Fitting a minibinder to a DUF6197 family protein

A surface that mixes exposed hydrocarbon with charged groups poses a double problem: a partner must cover the greasy parts while replacing the hydrogen bonds that the polar parts lose with their water. A DUF6197 family protein from Rhizobium ruizarguesonis presented such a site, built from helices and loops, to a minibinder of 63 residues. All structures and binding outcomes here were computed, and none was measured.

Target sequence: MNPIRILHVLTQAQELIRDPEHWAKEAYYATACGKIATINTATCFCMAGAVRKVMGTGEDPLPALRILRSLLPNGTHDNTEGPILVWNDFPERTHDEVMELFDKAKELARANAA

Starting binder: MVPIYVYVYNGRVVFELDEDTPDEESVRRMRELAKAVAEALERLGIKYEERVYGDNTIILVLQ

Predicted starting complex, target first:
């Protein structure tokens, strides 16, 4: 996946959850009342779910998710999605922290495109 | 057949296939493994919550 596409995906994923009420914990895809949903019925997303929603079912989400993963404090696990899910779902995790992570991810994607 | 990654991260047991679209057999194997670990937690009296993320990841959150 080219860097410009990654930047686009991260930008659109962030916009899906820019409203804190659309940001979910403990599921990729959820309804406004917090019930688990499908990719097609969801209105709320965790970070990984937002990326997957933007990309749909036909495109590999891992390159974009790796950018987010690279910004997380963790040197002992090289898996991509699990650490993102755990970080997103911490009880003390705030929406501002999620927005800040996406901002940094977009800056990194812009740098890679240069 | 795809490897199942199992690791502990911040008090969570993660089962992950690390694939975009894993095959049905790999998903079944991951679910059976997570179930076996969950049953062991139950026998030990350790409470947990299960989180299922599509066909790719299961996380047991220890209480």
């Amino acid at each position: 996946m080219n860097p410009i596409r990654i930047l686009h995906v991260l930008t659109q994923a962030q916009e899906l959850i820019r409203d804190p009420e659309h940001w979910a914990k403990e599921a990729y895809y959820a309804t406004a009342c917090g019930k688990i949903a499908t990719i097609n019925t969801a209105t709320c997303f965790c970070m990984a779910g937002a990326v997957r929603k933007v990309m749909g079912t036909g495109e590999d989400p891992l390159p974009a998710l790796r950018i987010l993963r690279s910004l997380l404090p963790n040197g002992t696990h090289d898996n991509t999605e699990g650490p993102i899910l755990v970080w997103n779902d911490f009880p003390e995790r705030t929406h501002d922290e999620v927005m800040e992570l996406f901002d940094k991810a977009k800056e990194l994607a812009r740098a890679n495109a240069a | 057949m795809v490897p199942i990654y199992v690791y502990v991260y911040n008090g969570r047991v993660v089962f992950e296939l690390d694939e975009d679209t894993p095959d049905e057999e790999s998903v079944r194997r991951m679910r059976e493994l997570a179930k076996a670990v969950a049953e062991a937690l139950e026998r030990l009296g350790i409470k947990y919550e299960e989180r299922v993320y599509g066909d790719n990841t299961i996380i047991l959150v220890l209480q």

The binder met the target mainly through four strands. Its first two lay along the target's stretch from N74 to F90, while the third and fourth reached the target's E26 to Y28 loop and helical L85. Each candidate carried swaps in the binder and was compared with the reference, the best design up to that point.

The first candidate combined Y7→W in strand 1 with E16→R in strand 2 and was predicted to diminish binding sharply. Y7 had rested against the target's H77 and N79, while E16 touched N79 and hydrogen-bonded to the backbone of E81 and G82. No reliable binding mode emerged, and this pair alone could not show which swap was responsible.

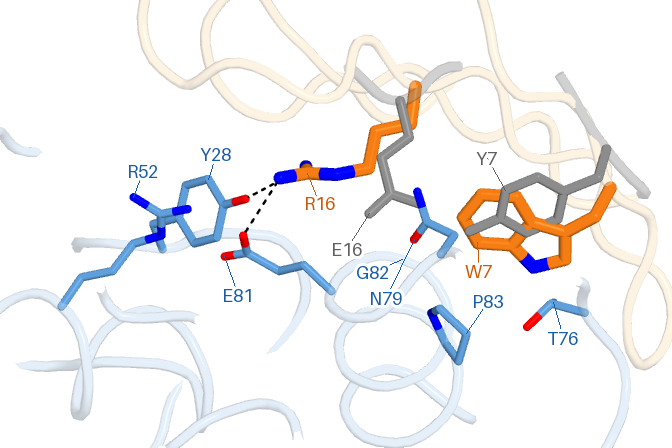
Binder swaps Y7→W and E16→R near the target's N79, E81 and G82, with old side chains gray, new ones orange and target residues blue. Only one of the repeated predictions is pictured each time, with dashes for its possible hydrogen bonds; the description keeps to bonds found in a majority of the models.

Pairing R51→Y in strand 3 with I59→T in strand 4 was expected to reduce affinity. R51 had formed a salt bridge with the target's E26, and I59 had lain against the target's L85. The swaps removed a positive charge and shrank a hydrophobic side chain, but the candidate's placement was too uncertain to reveal new contacts.

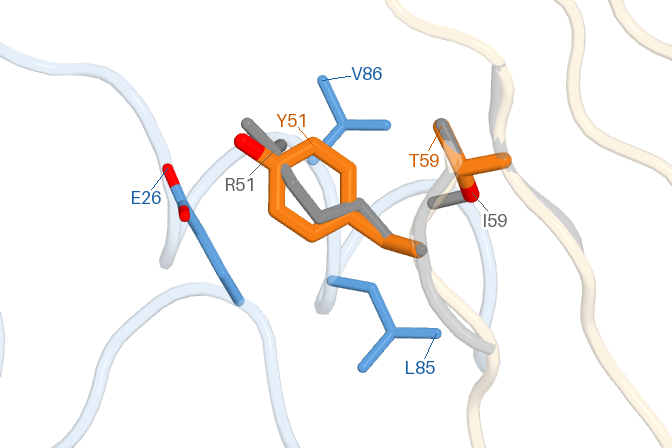
R51→Y and I59→T laid onto the earlier pose, with the target's E26, L85 and V86.

On its own, E16→R ranked far worse, again without a dependable pose. A carboxylate can accept hydrogen bonds from backbone NH groups, whereas arginine's side chain only donates them. That mismatch at the target's E81 and G82 probably explained the loss, and this swap could have accounted for the first result too.

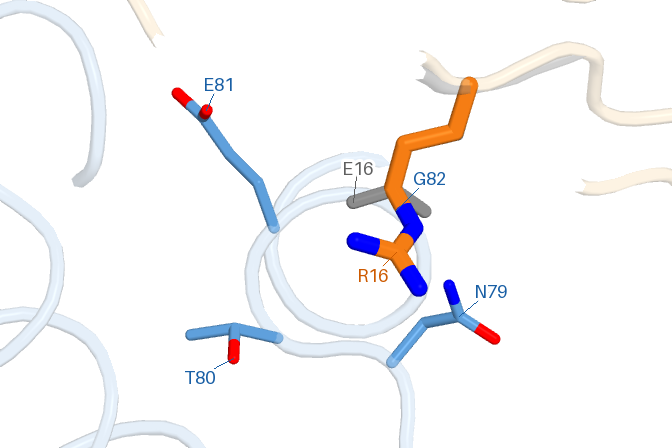
E16→R laid onto the earlier pose, beside the target's N79, T80, E81 and G82.

R12→H, in strand 2, was predicted to boost binding and became the reference. Arginine had touched the target's V86 and F90; the more compact histidine kept only V86. Meanwhile the binder's Y5 and Y7 left the target's N79, and Y7 settled against T80 and P83, hydrogen-bonding to the backbone of G82. The benefit may have come from this reseating of the neighboring strand.

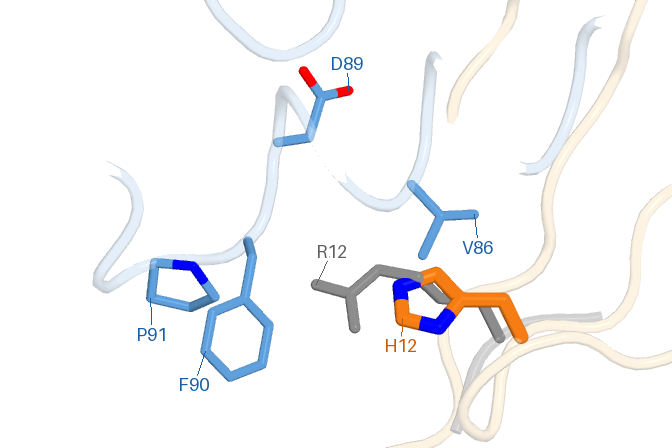
R12→H near the target's V86, D89 and F90.

The loop swap N10→E ranked better and was carried forward. In the reference, asparagine only grazed the target's V86, whereas glutamate lay against the target's F90. Its extra methylene plausibly supplied the reach to meet the ring while leaving the charged tip in water.

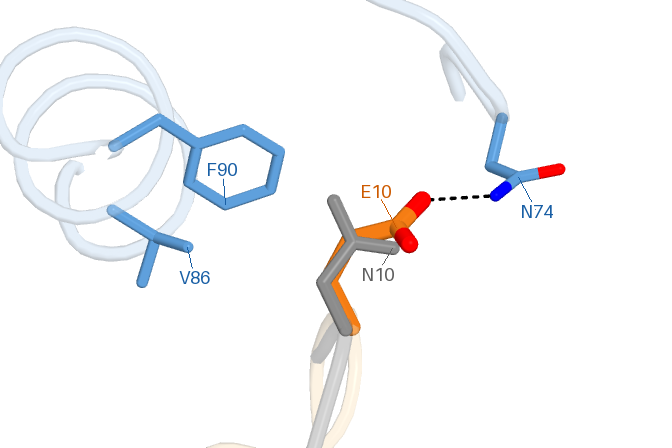
N10→E with the target's N74, V86 and F90.

With Y9→Q in strand 1, affinity was expected to fall. Tyrosine had covered the target's N74, P83 and V86 and hydrogen-bonded to the backbone of P73. Glutamine retained only the P83 contact. Although it can also donate a hydrogen bond, it apparently lacked the breadth and reach of the phenol ring.

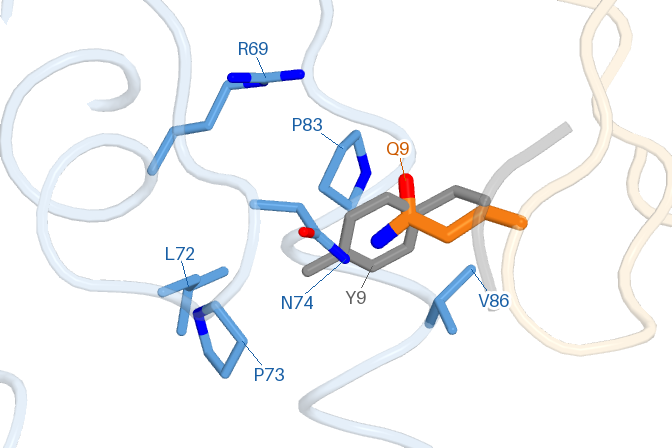
Y9→Q among the target's P73, N74, P83 and V86.

A candidate bearing R51→N and I59→W ranked far worse and could not be placed with confidence. Asparagine could not reproduce the salt bridges that R51 now made with the target's E26 and D89, and tryptophan may have been too bulky where I59 met the target's L85. The two effects could not be separated.

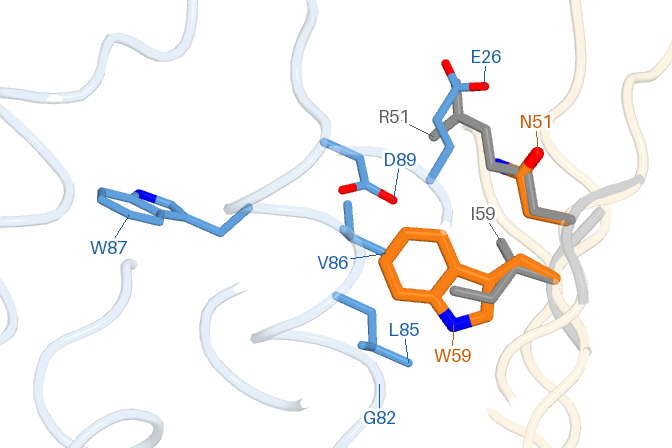
R51→N and I59→W laid onto the earlier pose, near the target's E26, L85 and D89.

Y7→R was predicted to diminish binding greatly. The tyrosine had fitted against the target's T80 and P83 while bonding to the G82 backbone, and the arginine candidate found no convincing pose. A flexible, charged chain was probably a poor substitute for a flat ring, which pairs well with proline.

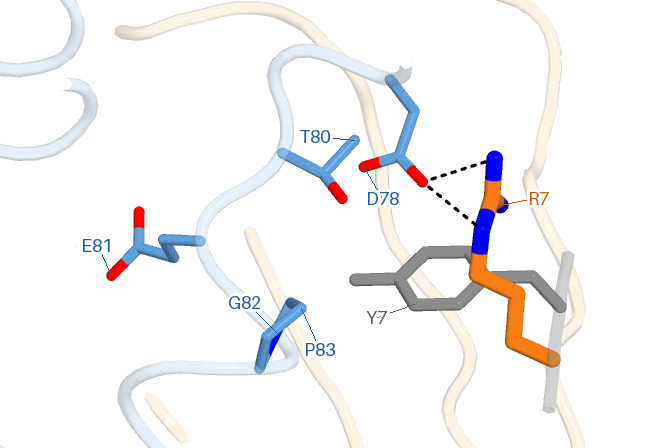
Y7→R beside the target's T80, G82 and P83.

Introducing E16→L together with the loop swap D20→F was expected to reduce affinity steeply. E16 had touched the target's T80 and E81 and held its backbone hydrogen bonds, despite the like charge of E81. D20 had paired with the target's R52 and touched P61. Neither hydrophobic replacement could make those polar bonds, and the pose became unreliable. The loss fitted the earlier result at position 16, though phenylalanine may have contributed.

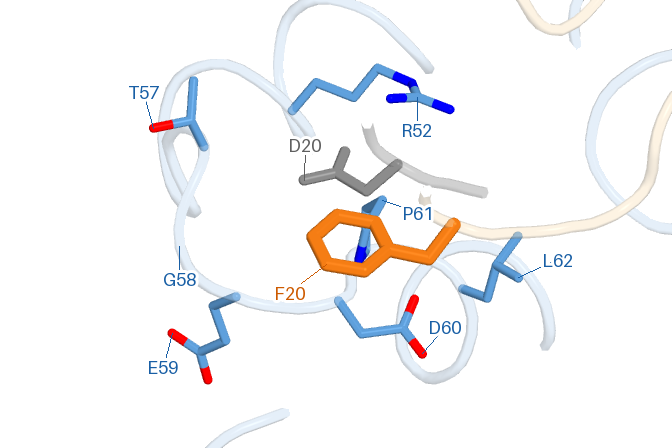
D20→F near the target's R52, D60 and P61.

R51→L left the ranking essentially unchanged, so the reference kept arginine. Leucine still leaned on the target's E26 but gave up the salt bridges to E26 and D89. Those ion pairs evidently added little, perhaps because water competed for them. This cast suspicion on position 59 in the earlier pairs, although tyrosine and asparagine at 51 were never tried alone.

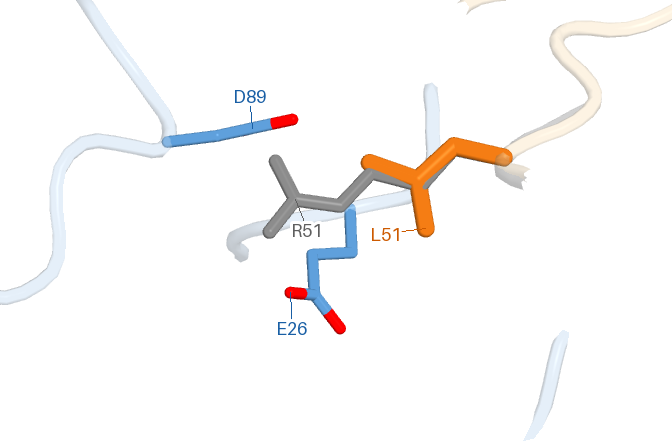
R51→L with the target's E26 and D89.

For Y53→W, in strand 3, the prediction was a large drop in binding. Tryptophan preserved the packing against the target's E26, A27, Y28 and L85 but lost tyrosine's hydrogen bond to D89. Even relief of the like-charge contact between the binder's E49 and the target's E26 did not compensate. The position seemed to need a well-placed hydroxyl, or a ring no larger than tyrosine's.

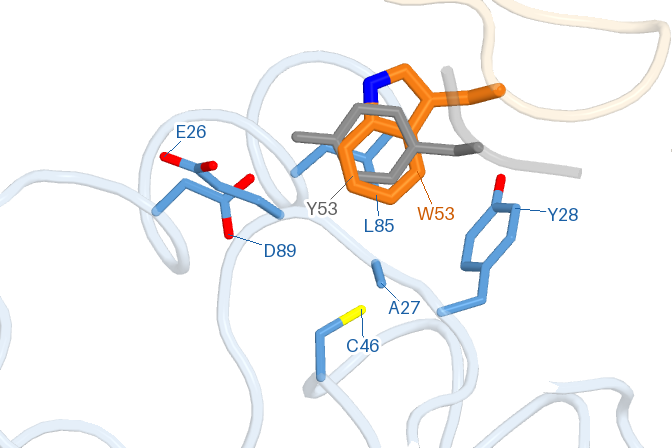
Y53→W among the target's E26, A27, Y28, L85 and D89.

Y53→T with N56→A in strand 4 ranked far worse, leaving no trustworthy pose. N56 had only brushed the target's Y28 and R52, so the loss of Y53's packing and hydrogen bond was the likelier cause, though it was not isolated. Threonine has a hydroxyl, but probably on too short a stalk to reach the target's D89.

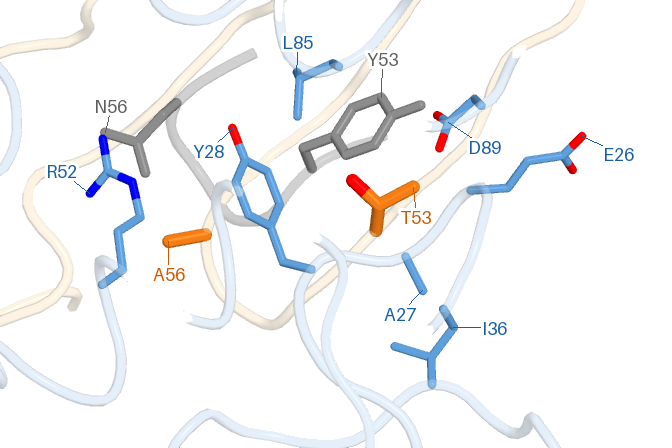
Y53→T and N56→A near the target's Y28, R52, L85 and D89.

Two loop swaps, D18→E and D20→G, were expected to enhance affinity, and both entered the reference. Position 18 went from skimming the target's L62 to having no lasting contact, and glycine surrendered the salt bridge to the target's R52, barely reaching R52 and P61. The gains appeared elsewhere: the binder's N56 packed against the target's Y28 and hydrogen-bonded to Y28 and E81. A more pliable loop may have let the binder settle, but neither swap could be credited alone.

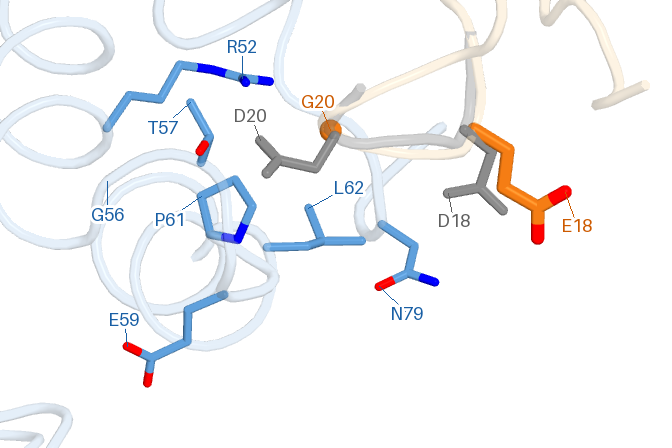
D18→E and D20→G near the target's R52, P61 and L62.

P3→E in a loop and E50→V in strand 3 made no appreciable difference to predicted binding and were not retained. Neither position held a steady contact with the target before or after. The binder's N56 lost its hydrogen bonds and its E49 moved clear of the target's E26, changes that either offset each other or mattered little.

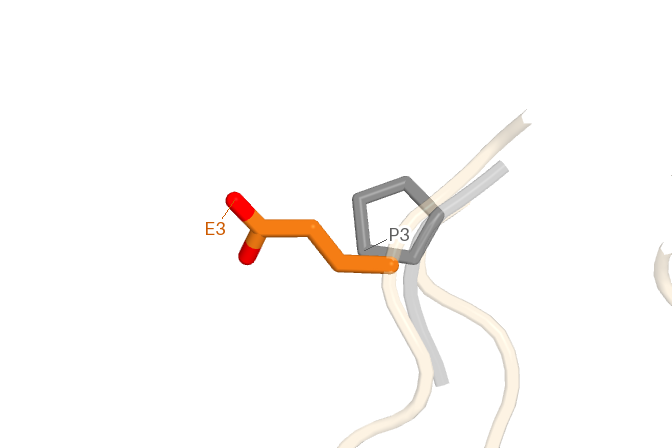
P3→E, with no target residue close enough to be drawn.

Predicted binding was greatly diminished by Y7→D with N56→D. Y7 had packed against the target's H77, T80 and P83 and hydrogen-bonded to T80 and the G82 backbone; aspartate merely skimmed T76. D56 exchanged asparagine's contacts with the target's Y28 and E81 for a salt bridge to R52, and the binder's Y5 picked up T80. These gains apparently fell short, with the missing ring a plausible but unproven main cause.

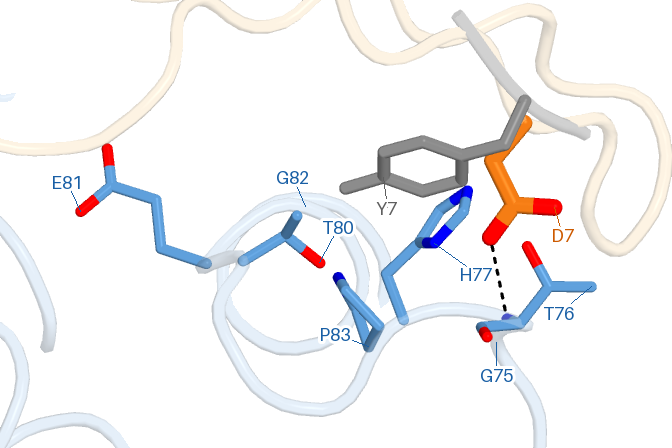
Y7→D near the target's T76, H77, T80 and P83.

The reversion E10→N, accompanied by the loop swap T21→S, ranked worse. E10, by now hydrogen-bonded to the target's N74, gave way to an asparagine that hardly reached V86. Serine lost T21's hydrogen bond to the backbone of the target's T57, and the binder's N56 disengaged from the target's Y28 and E81. The result agreed with the earlier preference for glutamate at 10, though either swap could have contributed.

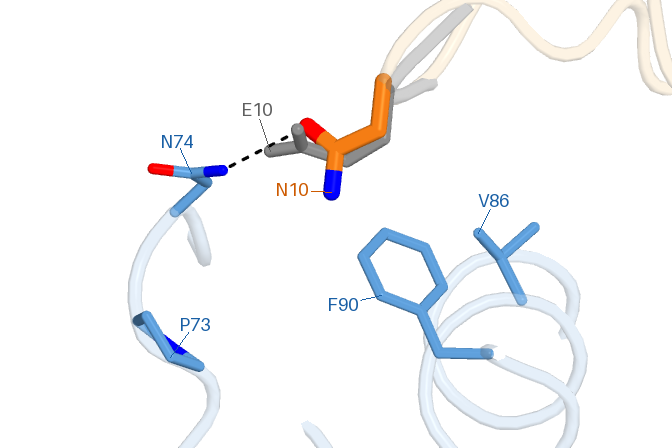
E10→N with the target's N74, V86 and F90.

The best design overall therefore carried N10→E, R12→H, D18→E and D20→G. It ranked far better than the start, and its interface was predicted with confidence.

Final binder: MVPIYVYVYEGHVVFELEEGTPDEESVRRMRELAKAVAEALERLGIKYEERVYGDNTIILVLQ

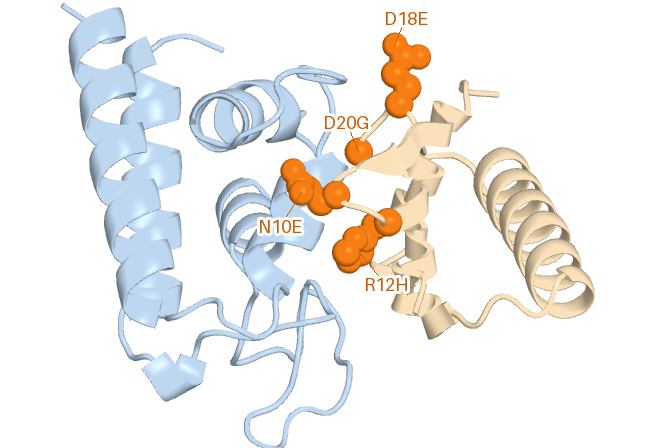
The final complex, with the target pale blue, the binder pale orange and the side chains that differ from the start as orange spheres.

The predictions favored a binder anchored by tyrosines that both packed and hydrogen-bonded: Y7 at the target's T80 to P83, Y9 across P73, N74, P83 and V86, and Y53 between the E26 to Y28 loop, L85 and D89. They also favored an acceptor, glutamate, at binder position 16, facing the backbone of the target's E81 and G82. Around this core, the preferred choices were glutamate at 10, a compact histidine at 12, and E18 together with G20. On weaker evidence from paired swaps, T21 and N56 were worth keeping, as was I59 against the target's L85. Position 51 accepted leucine as readily as arginine. The changes to avoid were replacing an anchoring tyrosine, even with tryptophan at 53, reversing the charge at 16, and trading close packing and backbone hydrogen bonds for the prospect of a salt bridge.